The target is the flagellar protein FliJ from Roseobacteraceae, or possibly one domain of it. The binder is a nanobody, and its site lies on helices that present aromatic, aliphatic and polar side chains. All structures and binding effects described here are computed rather than measured.

Target sequence: MMKRETLEQTVQVTEALYLREHEAIKEVLQQEAEIRAQLARLDAQVAQAAAQPQQTHSVRMVGADILWRGWESKTRRQLHMHLAQAHARKLSAMEKLRTAFGRKDAMEKLQKRERTKRLQRQQARRQDDLLDGILTKL

Starting nanobody: EVQLVESGGGLVQAGESLRLSCAASGSLSGFIIVGWYRQPPGKQREGVAAINMLGSTDYAESVKGRFAISKANAKNTVYLQMNSLRPEDTAVYYCKVGLAPRAYWGQGTQVTVSS

Backbone model:
Amino acid sequence: MMKRETLEQTVQVTEALYLREHEAIKEVLQQEAEIRAQLARLDAQVAQAAAQPQQTHSVRMVGADILWRGWESKTRRQLHMHLAQAHARKLSAMEKLRTAFGRKDAMEKLQKRERTKRLQRQQARRQDDLLDGILTKL
Amino acid sequence: EVQLVESGGGLVQAGESLRLSCAASGSLSGFIIVGWYRQPPGKQREGVAAINMLGSTDYAESVKGRFAISKANAKNTVYLQMNSLRPEDTAVYYCKVGLAPRAYWGQGTQVTVSS
Repeated sequence: MMKRETLEQTVQVTEALYLREHEAIKEVLQQEAEIRAQLARLDAQVAQAAAQPQQTHSVRMVGADILWRGWESKTRRQLHMHLAQAHARKLSAMEKLRTAFGRKDAMEKLQKRERTKRLQRQQARRQDDLLDGILTKL
Repeated sequence: EVQLVESGGGLVQAGESLRLSCAASGSLSGFIIVGWYRQPPGKQREGVAAINMLGSTDYAESVKGRFAISKANAKNTVYLQMNSLRPEDTAVYYCKVGLAPRAYWGQGTQVTVSS
């Protein structure tokens, strides 16, 4: 059974840790969204190049830019690798947030129970004191 | 539409260095790939160096270790540092940004390396 000061300090710590994890997940979500936007831009640019395959086919296959196509492929692979890393960080951050919330919720419930018990003891003591006061006057 | 202006070319002797600049009229951070090409006299245009949106660089084998590409997004400028120049590096150098069909080219800057 915790002392009242220790319980109050623990509640404050669990709330602070929860708020920290809550802020951290915002950054992770933003990073993932940026990578998805970059992939979407790449896909759109590639699709536009293929809009007229016969015309584009002649220029692209005869053009001296085979190295540039290799660079596009390398960039796509790097973006997918970064997206997988961002997704893994998101899953980890969500687990940390859920754990921090569970601890915060549990400590808040414990604090509420201890407060209720203290008030009930005070009310019982006041009734006894009042009754004793009445009996002493007779 | 993005406009590209190359500068920094000229005549140099073998073994010397030059730095090419490519100033863009708009933000370079929106382009997936930015790079340099060159066209030697009487030859087809060839890739020299590229830098992607993630900062990853790639180079033609003939220039590895001698050339370095970099990008200054705040200045909308791409640089090509060319060290240990050889007569074979003589060419018109072009800046390129973007992906086909929306790739934009500069007008080019002449680099001449004498022996």

Residues are numbered sequentially along each chain, not by an antibody scheme. At the start, the binder's CDR1 meets target L42, W68 and W71, its CDR2 reaches Q38 and the stretch from W71 to H82, and its CDR3 lies against Q45, Q48 and W68. Each mutant is made from the parent sequence, the most favorable design up to that point, and compared with it.

## Mutant 1: G30R/I33L

In the binder's CDR1, G30 grazes target R41 and Q45, while I33 rests against W68 and W71. The G30R/I33L variant is predicted to bind the target better, and it becomes the parent sequence. The binder shifts, but R30 and L33 touch the same residues as their predecessors, so the contacts do not explain the gain.

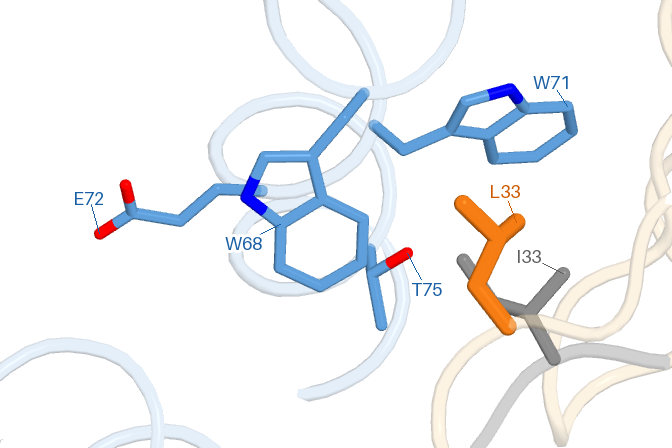
I33L beside target W68, W71, E72 and T75, with the old side chain gray, the new one orange and target residues blue. Each close-up shows one of several predicted models, with close polar atoms joined by dashes; only those that persist from model to model count as bonds in the text.

## Mutant 2: V34A/A100S

Binder V34, in CDR1, has no consistent partner, and A100, in CDR3, lies against target Q45. In this model, V34A/A100S appears to improve binding, and both changes are carried forward.

S100 contacts target R41 and hydrogen-bonds to its backbone, while A34 brushes W68 and W71. The binder shifts again, bringing its L33 to target E72 and its framework Q44 and R45 to target R60. The new hydroxyl plausibly anchors CDR3, although the smaller residue at 34 may also help.

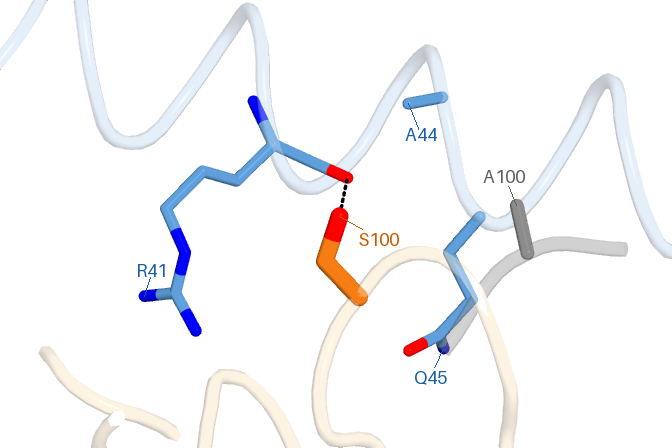
A100S near target R41, A44 and Q45, with the old binder laid onto the new pose.

## Mutant 3: L33N/S100T

Binder L33 touches target L42, W68, W71, E72 and T75, and S100 bonds to the R41 backbone. Predicted affinity weakens with L33N/S100T, so the parent sequence stays. N33 hydrogen-bonds to target Q45 but keeps only W68 of its former partners, and T100 touches R41 without the bond. An amide probably covers this largely nonpolar patch poorly, and threonine's methyl group may misalign the hydroxyl.

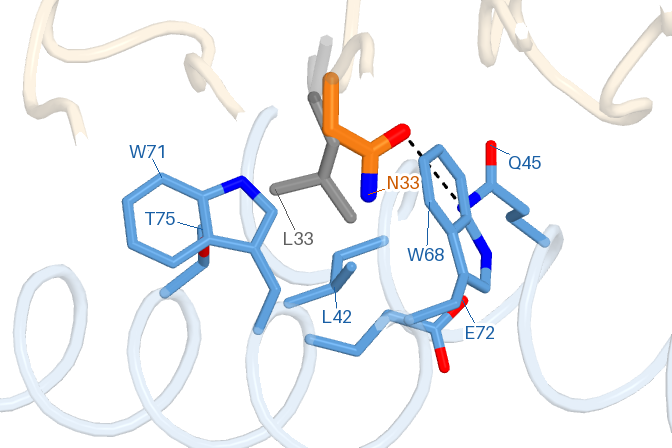
L33N among target L42, Q45, W68, W71, E72 and T75.

## Mutant 4: L33I/A103T

Binder L33 occupies the same patch, and A103, in CDR3, touches target W68. The L33I/A103T variant is expected to bind better and becomes the parent sequence.

I33 keeps all of leucine's partners except L42, and T103 reaches target Q45 as well as W68. Framework Y37 gains a hydrogen bond to the backbone of target A64, while binder R45 loses contact with that residue. Threonine's extra reach may help, but its effect cannot be separated from the return to isoleucine.

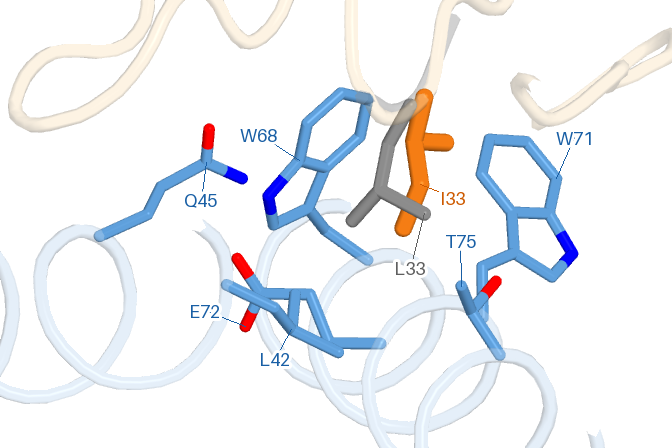
L33I among target L42, Q45, W68, W71, E72 and T75.

## Mutant 5: I32L/K96T

Binder I32, in CDR1, rests on target R41 and L42, and K96, at the base of CDR3, lies against W68. In this model, I32L/K96T leaves the binder far worse at binding, and it is discarded. No reliable placement emerges, so there are no new contacts to examine. Threonine may be too short to replace lysine's hydrocarbon stem against the tryptophan ring, though leucine's different branching could also matter.

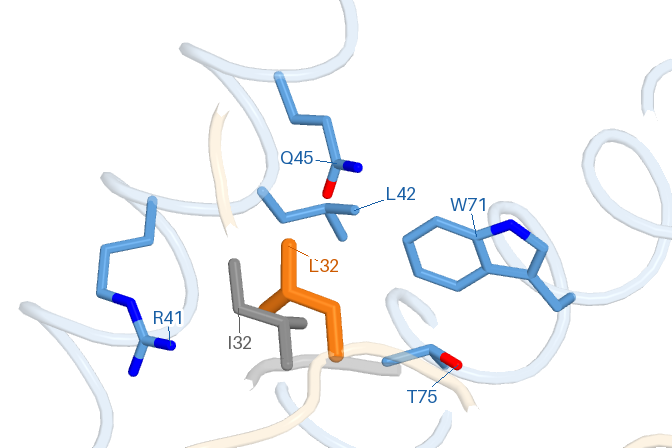
I32L near target R41, L42, Q45, W71 and T75.

## Mutant 6: D58W/T103V

Binder D58, in CDR2, lightly touches target W71 and K74, while T103 meets Q45 and W68. Computed affinity falls sharply with D58W/T103V, and the parent sequence is kept.

W58 lies more fully against W71 and K74, and V103 keeps threonine's partners. However, binder R30 loses its backbone bond to target R41, and framework Q44 and R45 leave target R60. The bulky ring may displace the binder, and removing an acid near K74 or the hydroxyl at 103 could add to the cost.

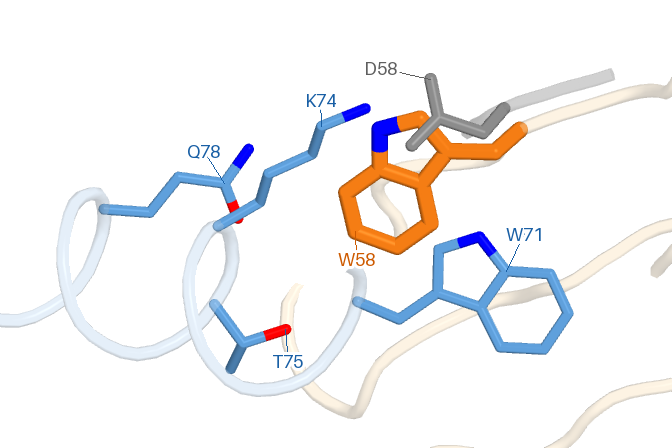
D58W near target W71, K74, T75 and Q78.

## Mutant 7: G35S/S100R

Binder G35, in CDR1, just reaches target W68 and W71, and S100 hydrogen-bonds with R41 and Q45. The G35S/S100R variant is predicted to bind far worse and is set aside. Its position on the target is uncertain. Arginine would put a long, positive side chain beside target R41, and serine may crowd the tryptophans.

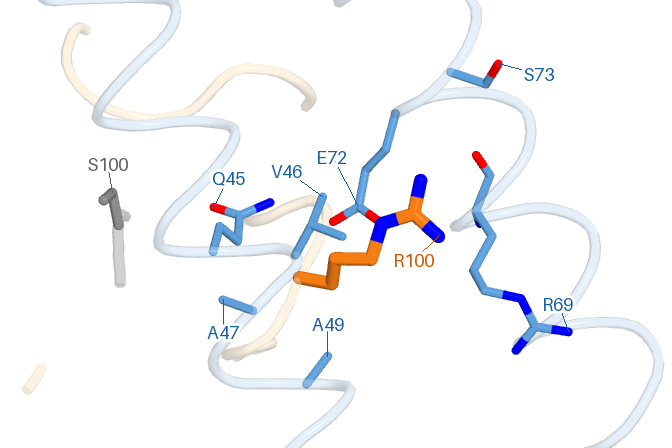
S100R with target Q45, V46, A47, A49, R69, E72 and S73, the mutant laid onto the earlier design's pose.

## Mutant 8: S29E/K96W

Binder S29, in CDR1, hydrogen-bonds to target R41, and K96 touches W68. In this model, S29E/K96W appears to impair binding greatly, so neither change is kept.

E29 finds no lasting partner despite its opposite charge to R41, which binder R30 now approaches with a like charge. W96 touches target W68, but binder Y37 loses both W68 and W71. The new ring may gain its contact at the expense of its neighbor.

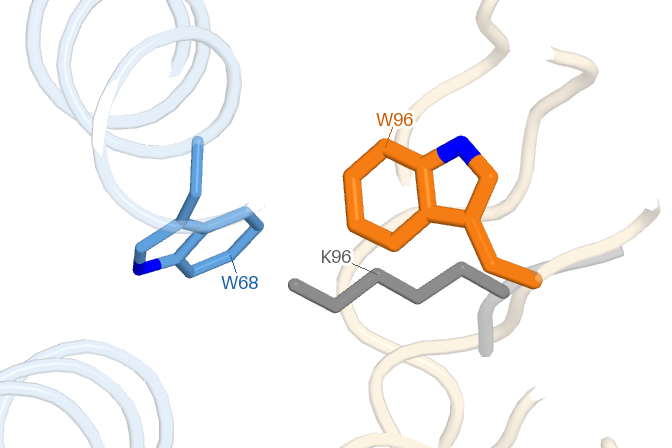
K96W beside target W68.

## Mutant 9: I33P/N52G

Binder I33 covers target W68, W71, E72 and T75, while N52, in CDR2, hydrogen-bonds to T75 and Q78. Predicted affinity drops steeply with I33P/N52G, and the parent sequence stands. The mutant cannot be placed with confidence. Proline may distort CDR1, and glycine removes the amide that links CDR2 to the helix, so either could be responsible.

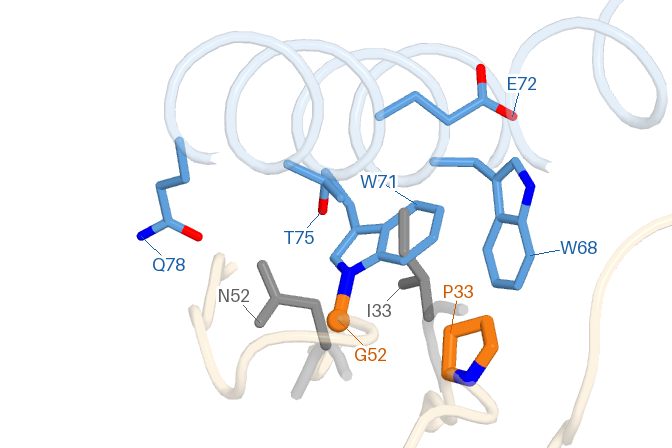
I33P and N52G near target W68, W71, E72, T75 and Q78.

## Mutant 10: R30N/T103S

Binder R30 bonds to target R41 through its own backbone, and T103 contacts Q45 and W68. The R30N/T103S variant is expected to bind about equally well and is not adopted. N30 rests against R41, while S103 only skims threonine's partners. Binder I32 gains contact with target Q45 as S100 loses its bond there. Unless the changes offset each other, neither the charge at 30 nor the methyl at 103 seems essential.

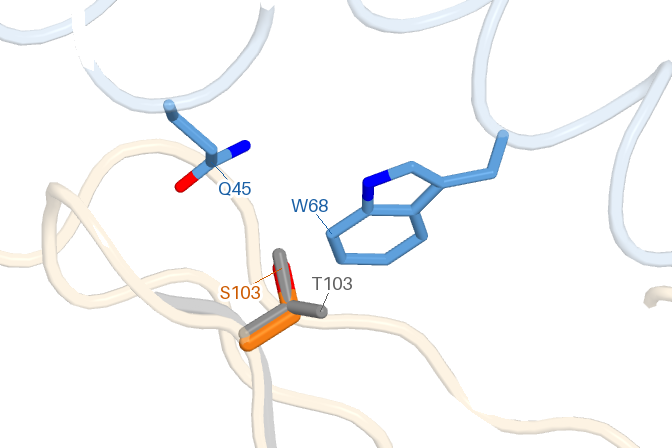
T103S beside target Q45 and W68.

## Mutant 11: G35F/L99Y

Binder G35 sits at the edge of target W68 and W71, and L99, in CDR3, grazes R41 and Q45. In this model, G35F/L99Y appears to worsen binding, and it is dropped.

F35 presses against both tryptophans, while Y99 only brushes Q45. Binder R102 and T103 gain hydrogen bonds to target Q45, but Y37 loses W68, I33 loses E72, and R30 loses its bond to R41. A ring at 35 may wedge neighboring residues away from the target.

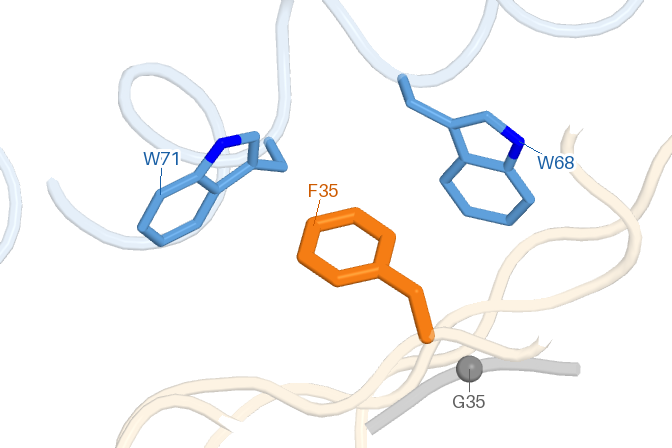
G35F beside target W68 and W71.

## Mutant 12: M53I/T103S

Binder M53, in CDR2, spans target Q38, T75 and L79, and T103 meets Q45 and W68. M53I/T103S leaves predicted affinity essentially as it is, and the parent sequence remains. The shorter I53 reaches only Q38, S103 just touches W68, and binder P101 loses target A44. The lost contacts probably contribute little, and serine at 103 again seems tolerated.

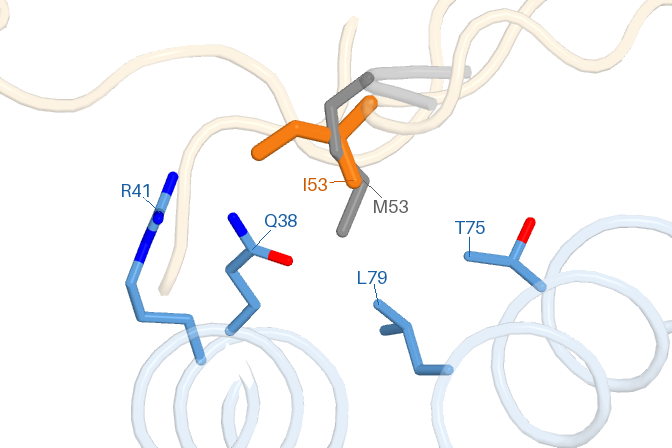
M53I near target Q38, R41, T75 and L79.

## Mutant 13: S29E/G35L

Binder S29 hydrogen-bonds to target R41, and G35 lies close to W68 and W71. The S29E/G35L variant is predicted to bind worse and is not kept.

E29 again lacks a steady partner. L35 contacts target L67 and W68, but binder Y37 loses both tryptophans and R30 loses its bond to R41. Serine, phenylalanine and leucine at 35 all occur in less favorable mutants, which suggests little room there, although each comes with a second change.

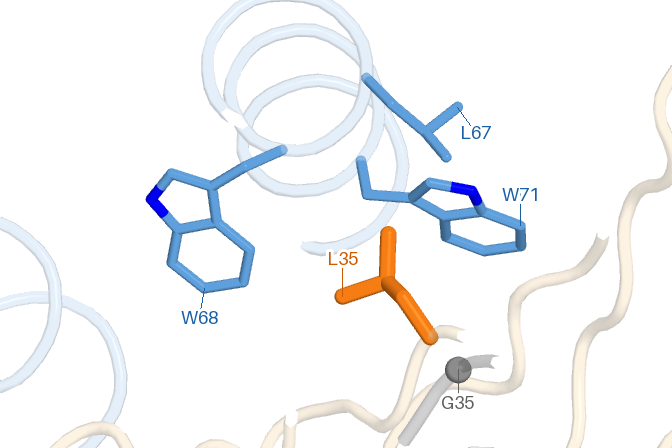
G35L beside target L67, W68 and W71.

## Mutant 14: I32N/V97M

Binder I32 lies against target R41 and L42, and V97, in CDR3, grazes W68. In this model, I32N/V97M leaves binding no better or worse, so the parent sequence is retained. N32 hydrogen-bonds to target Q45, and M97 remains peripheral. The new bond may offset what is lost: isoleucine's contacts, binder Y37's contact with W68, and the backbone bonds from R30 to R41 and from S100 to Q45.

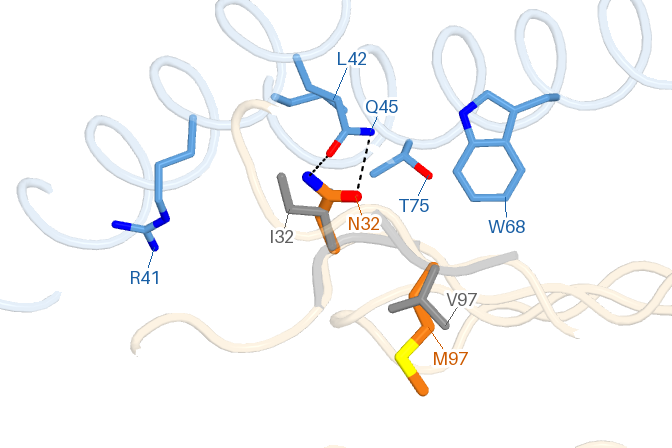
I32N and V97M near target R41, L42, Q45, W68 and T75.

## Mutant 15: I32P/S100A

Binder I32 contacts target R41 and L42, while the S100 hydroxyl bonds to the R41 backbone. Computed affinity is much weaker with I32P/S100A, and the mutant is discarded. It yields no dependable bound arrangement. Proline may bend CDR1 out of shape, and alanine has no hydroxyl with which to anchor CDR3.

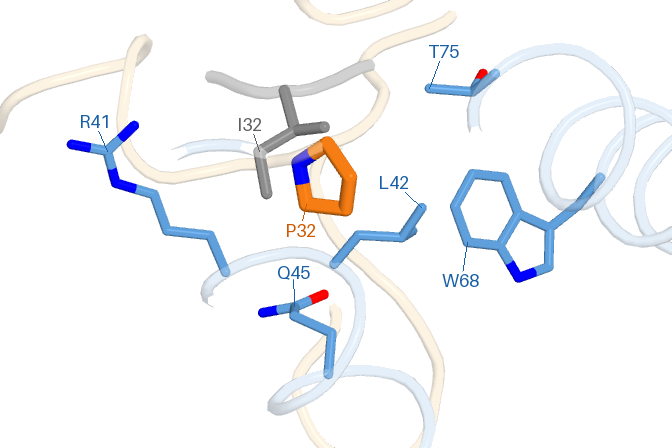
I32P near target R41, L42, Q45, W68 and T75.

## Mutant 16: A34V/S100A

Binder A34 brushes target W68, and S100 hydrogen-bonds with R41 and Q45. The A34V/S100A variant, which reverses the changes of mutant 2, is expected to bind far worse and is not adopted.

V34 has no stable contact, and A100 touches R41 but makes neither bond. Binder R45 also loses its backbone bond to target R60, M53 loses T75, and P101 loses A44. This supports the value of A34 and S100 as a pair, without showing which matters more.

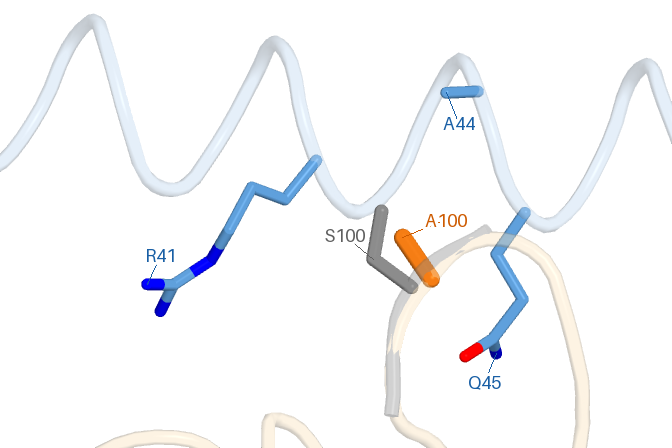
S100A near target R41, A44 and Q45.

## Mutant 17: R30T/A50V

Binder R30 makes a backbone bond to target R41, and A50, in CDR2, rests on W71. Predicted affinity weakens with R30T/A50V, leaving the parent sequence in place.

T30 keeps the bond, and V50 touches target L67 as well as W71. Binder N52 and S56 also meet W71, but Y37 loses it, and framework Q44 and R45 leave target R60. Valine's added bulk may tilt the framework away, though a cost from T30 cannot be excluded.

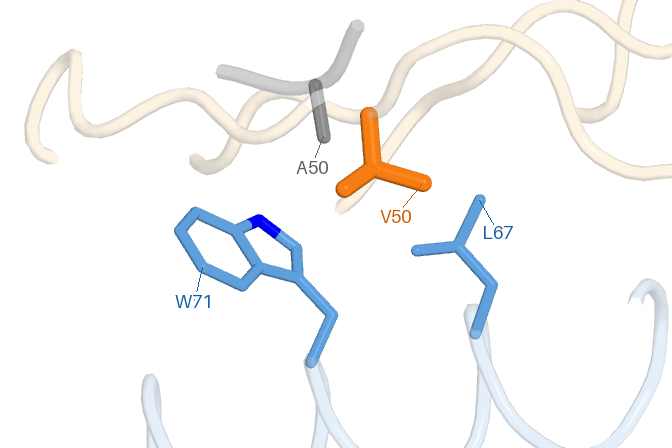
A50V beside target L67 and W71.

## What the target wants from a binder

The best design is mutant 4, which carries G30R, V34A, A100S and A103T, with I33 restored. It is predicted to bind far better than the starting nanobody, and its modelled interface is moderately confident.

Final nanobody: EVQLVESGGGLVQAGESLRLSCAASGSLSRFIIAGWYRQPPGKQREGVAAINMLGSTDYAESVKGRFAISKANAKNTVYLQMNSLRPEDTAVYYCKVGLSPRTYWGQGTQVTVSS

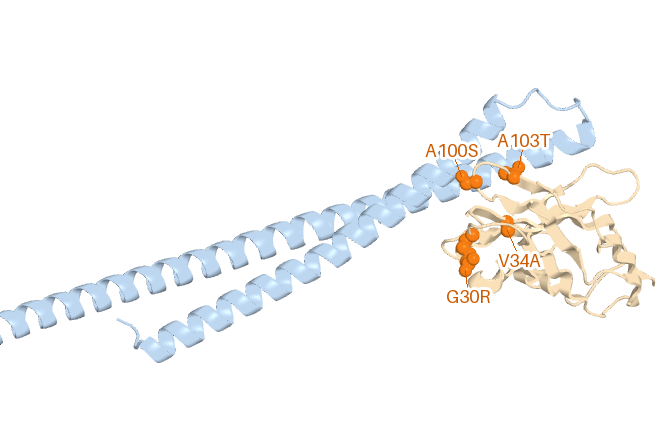
The final complex, with the target pale blue, the binder pale orange and side chains that differ from the start as orange spheres.

Target W68 and W71 form the center of the site. The predictions favor covering them with a branched aliphatic residue at binder position 33, supported by Y37, K96 and the small A50, with alanine at 34 and glycine at 35. Near target R41 and Q45, they favor small hydroxyl side chains: serine at 29 and 100, and threonine or serine at 103.

On one flank, binder N52 and S56 hydrogen-bond to target Q78, and L54 lies against L79 and H82. On the other, framework Y37, Q44 and R45 bond to the backbone of target A64, V59 and R60. Of these residues only N52 is varied, so their importance is mostly inferred from the structure. Binder positions 30, 32, 53 and 97 appear to tolerate some substitution.

The predictions disfavor added bulk at binder positions 35, 50, 58 and 96, proline at 32 or 33, glutamate at 29, and replacement of S100. Because every mutant pairs two changes, these individual preferences remain inferences. The recurring pattern is that a larger side chain near the target's tryptophans gains local contact while the binder loses contacts elsewhere, and predicted binding falls.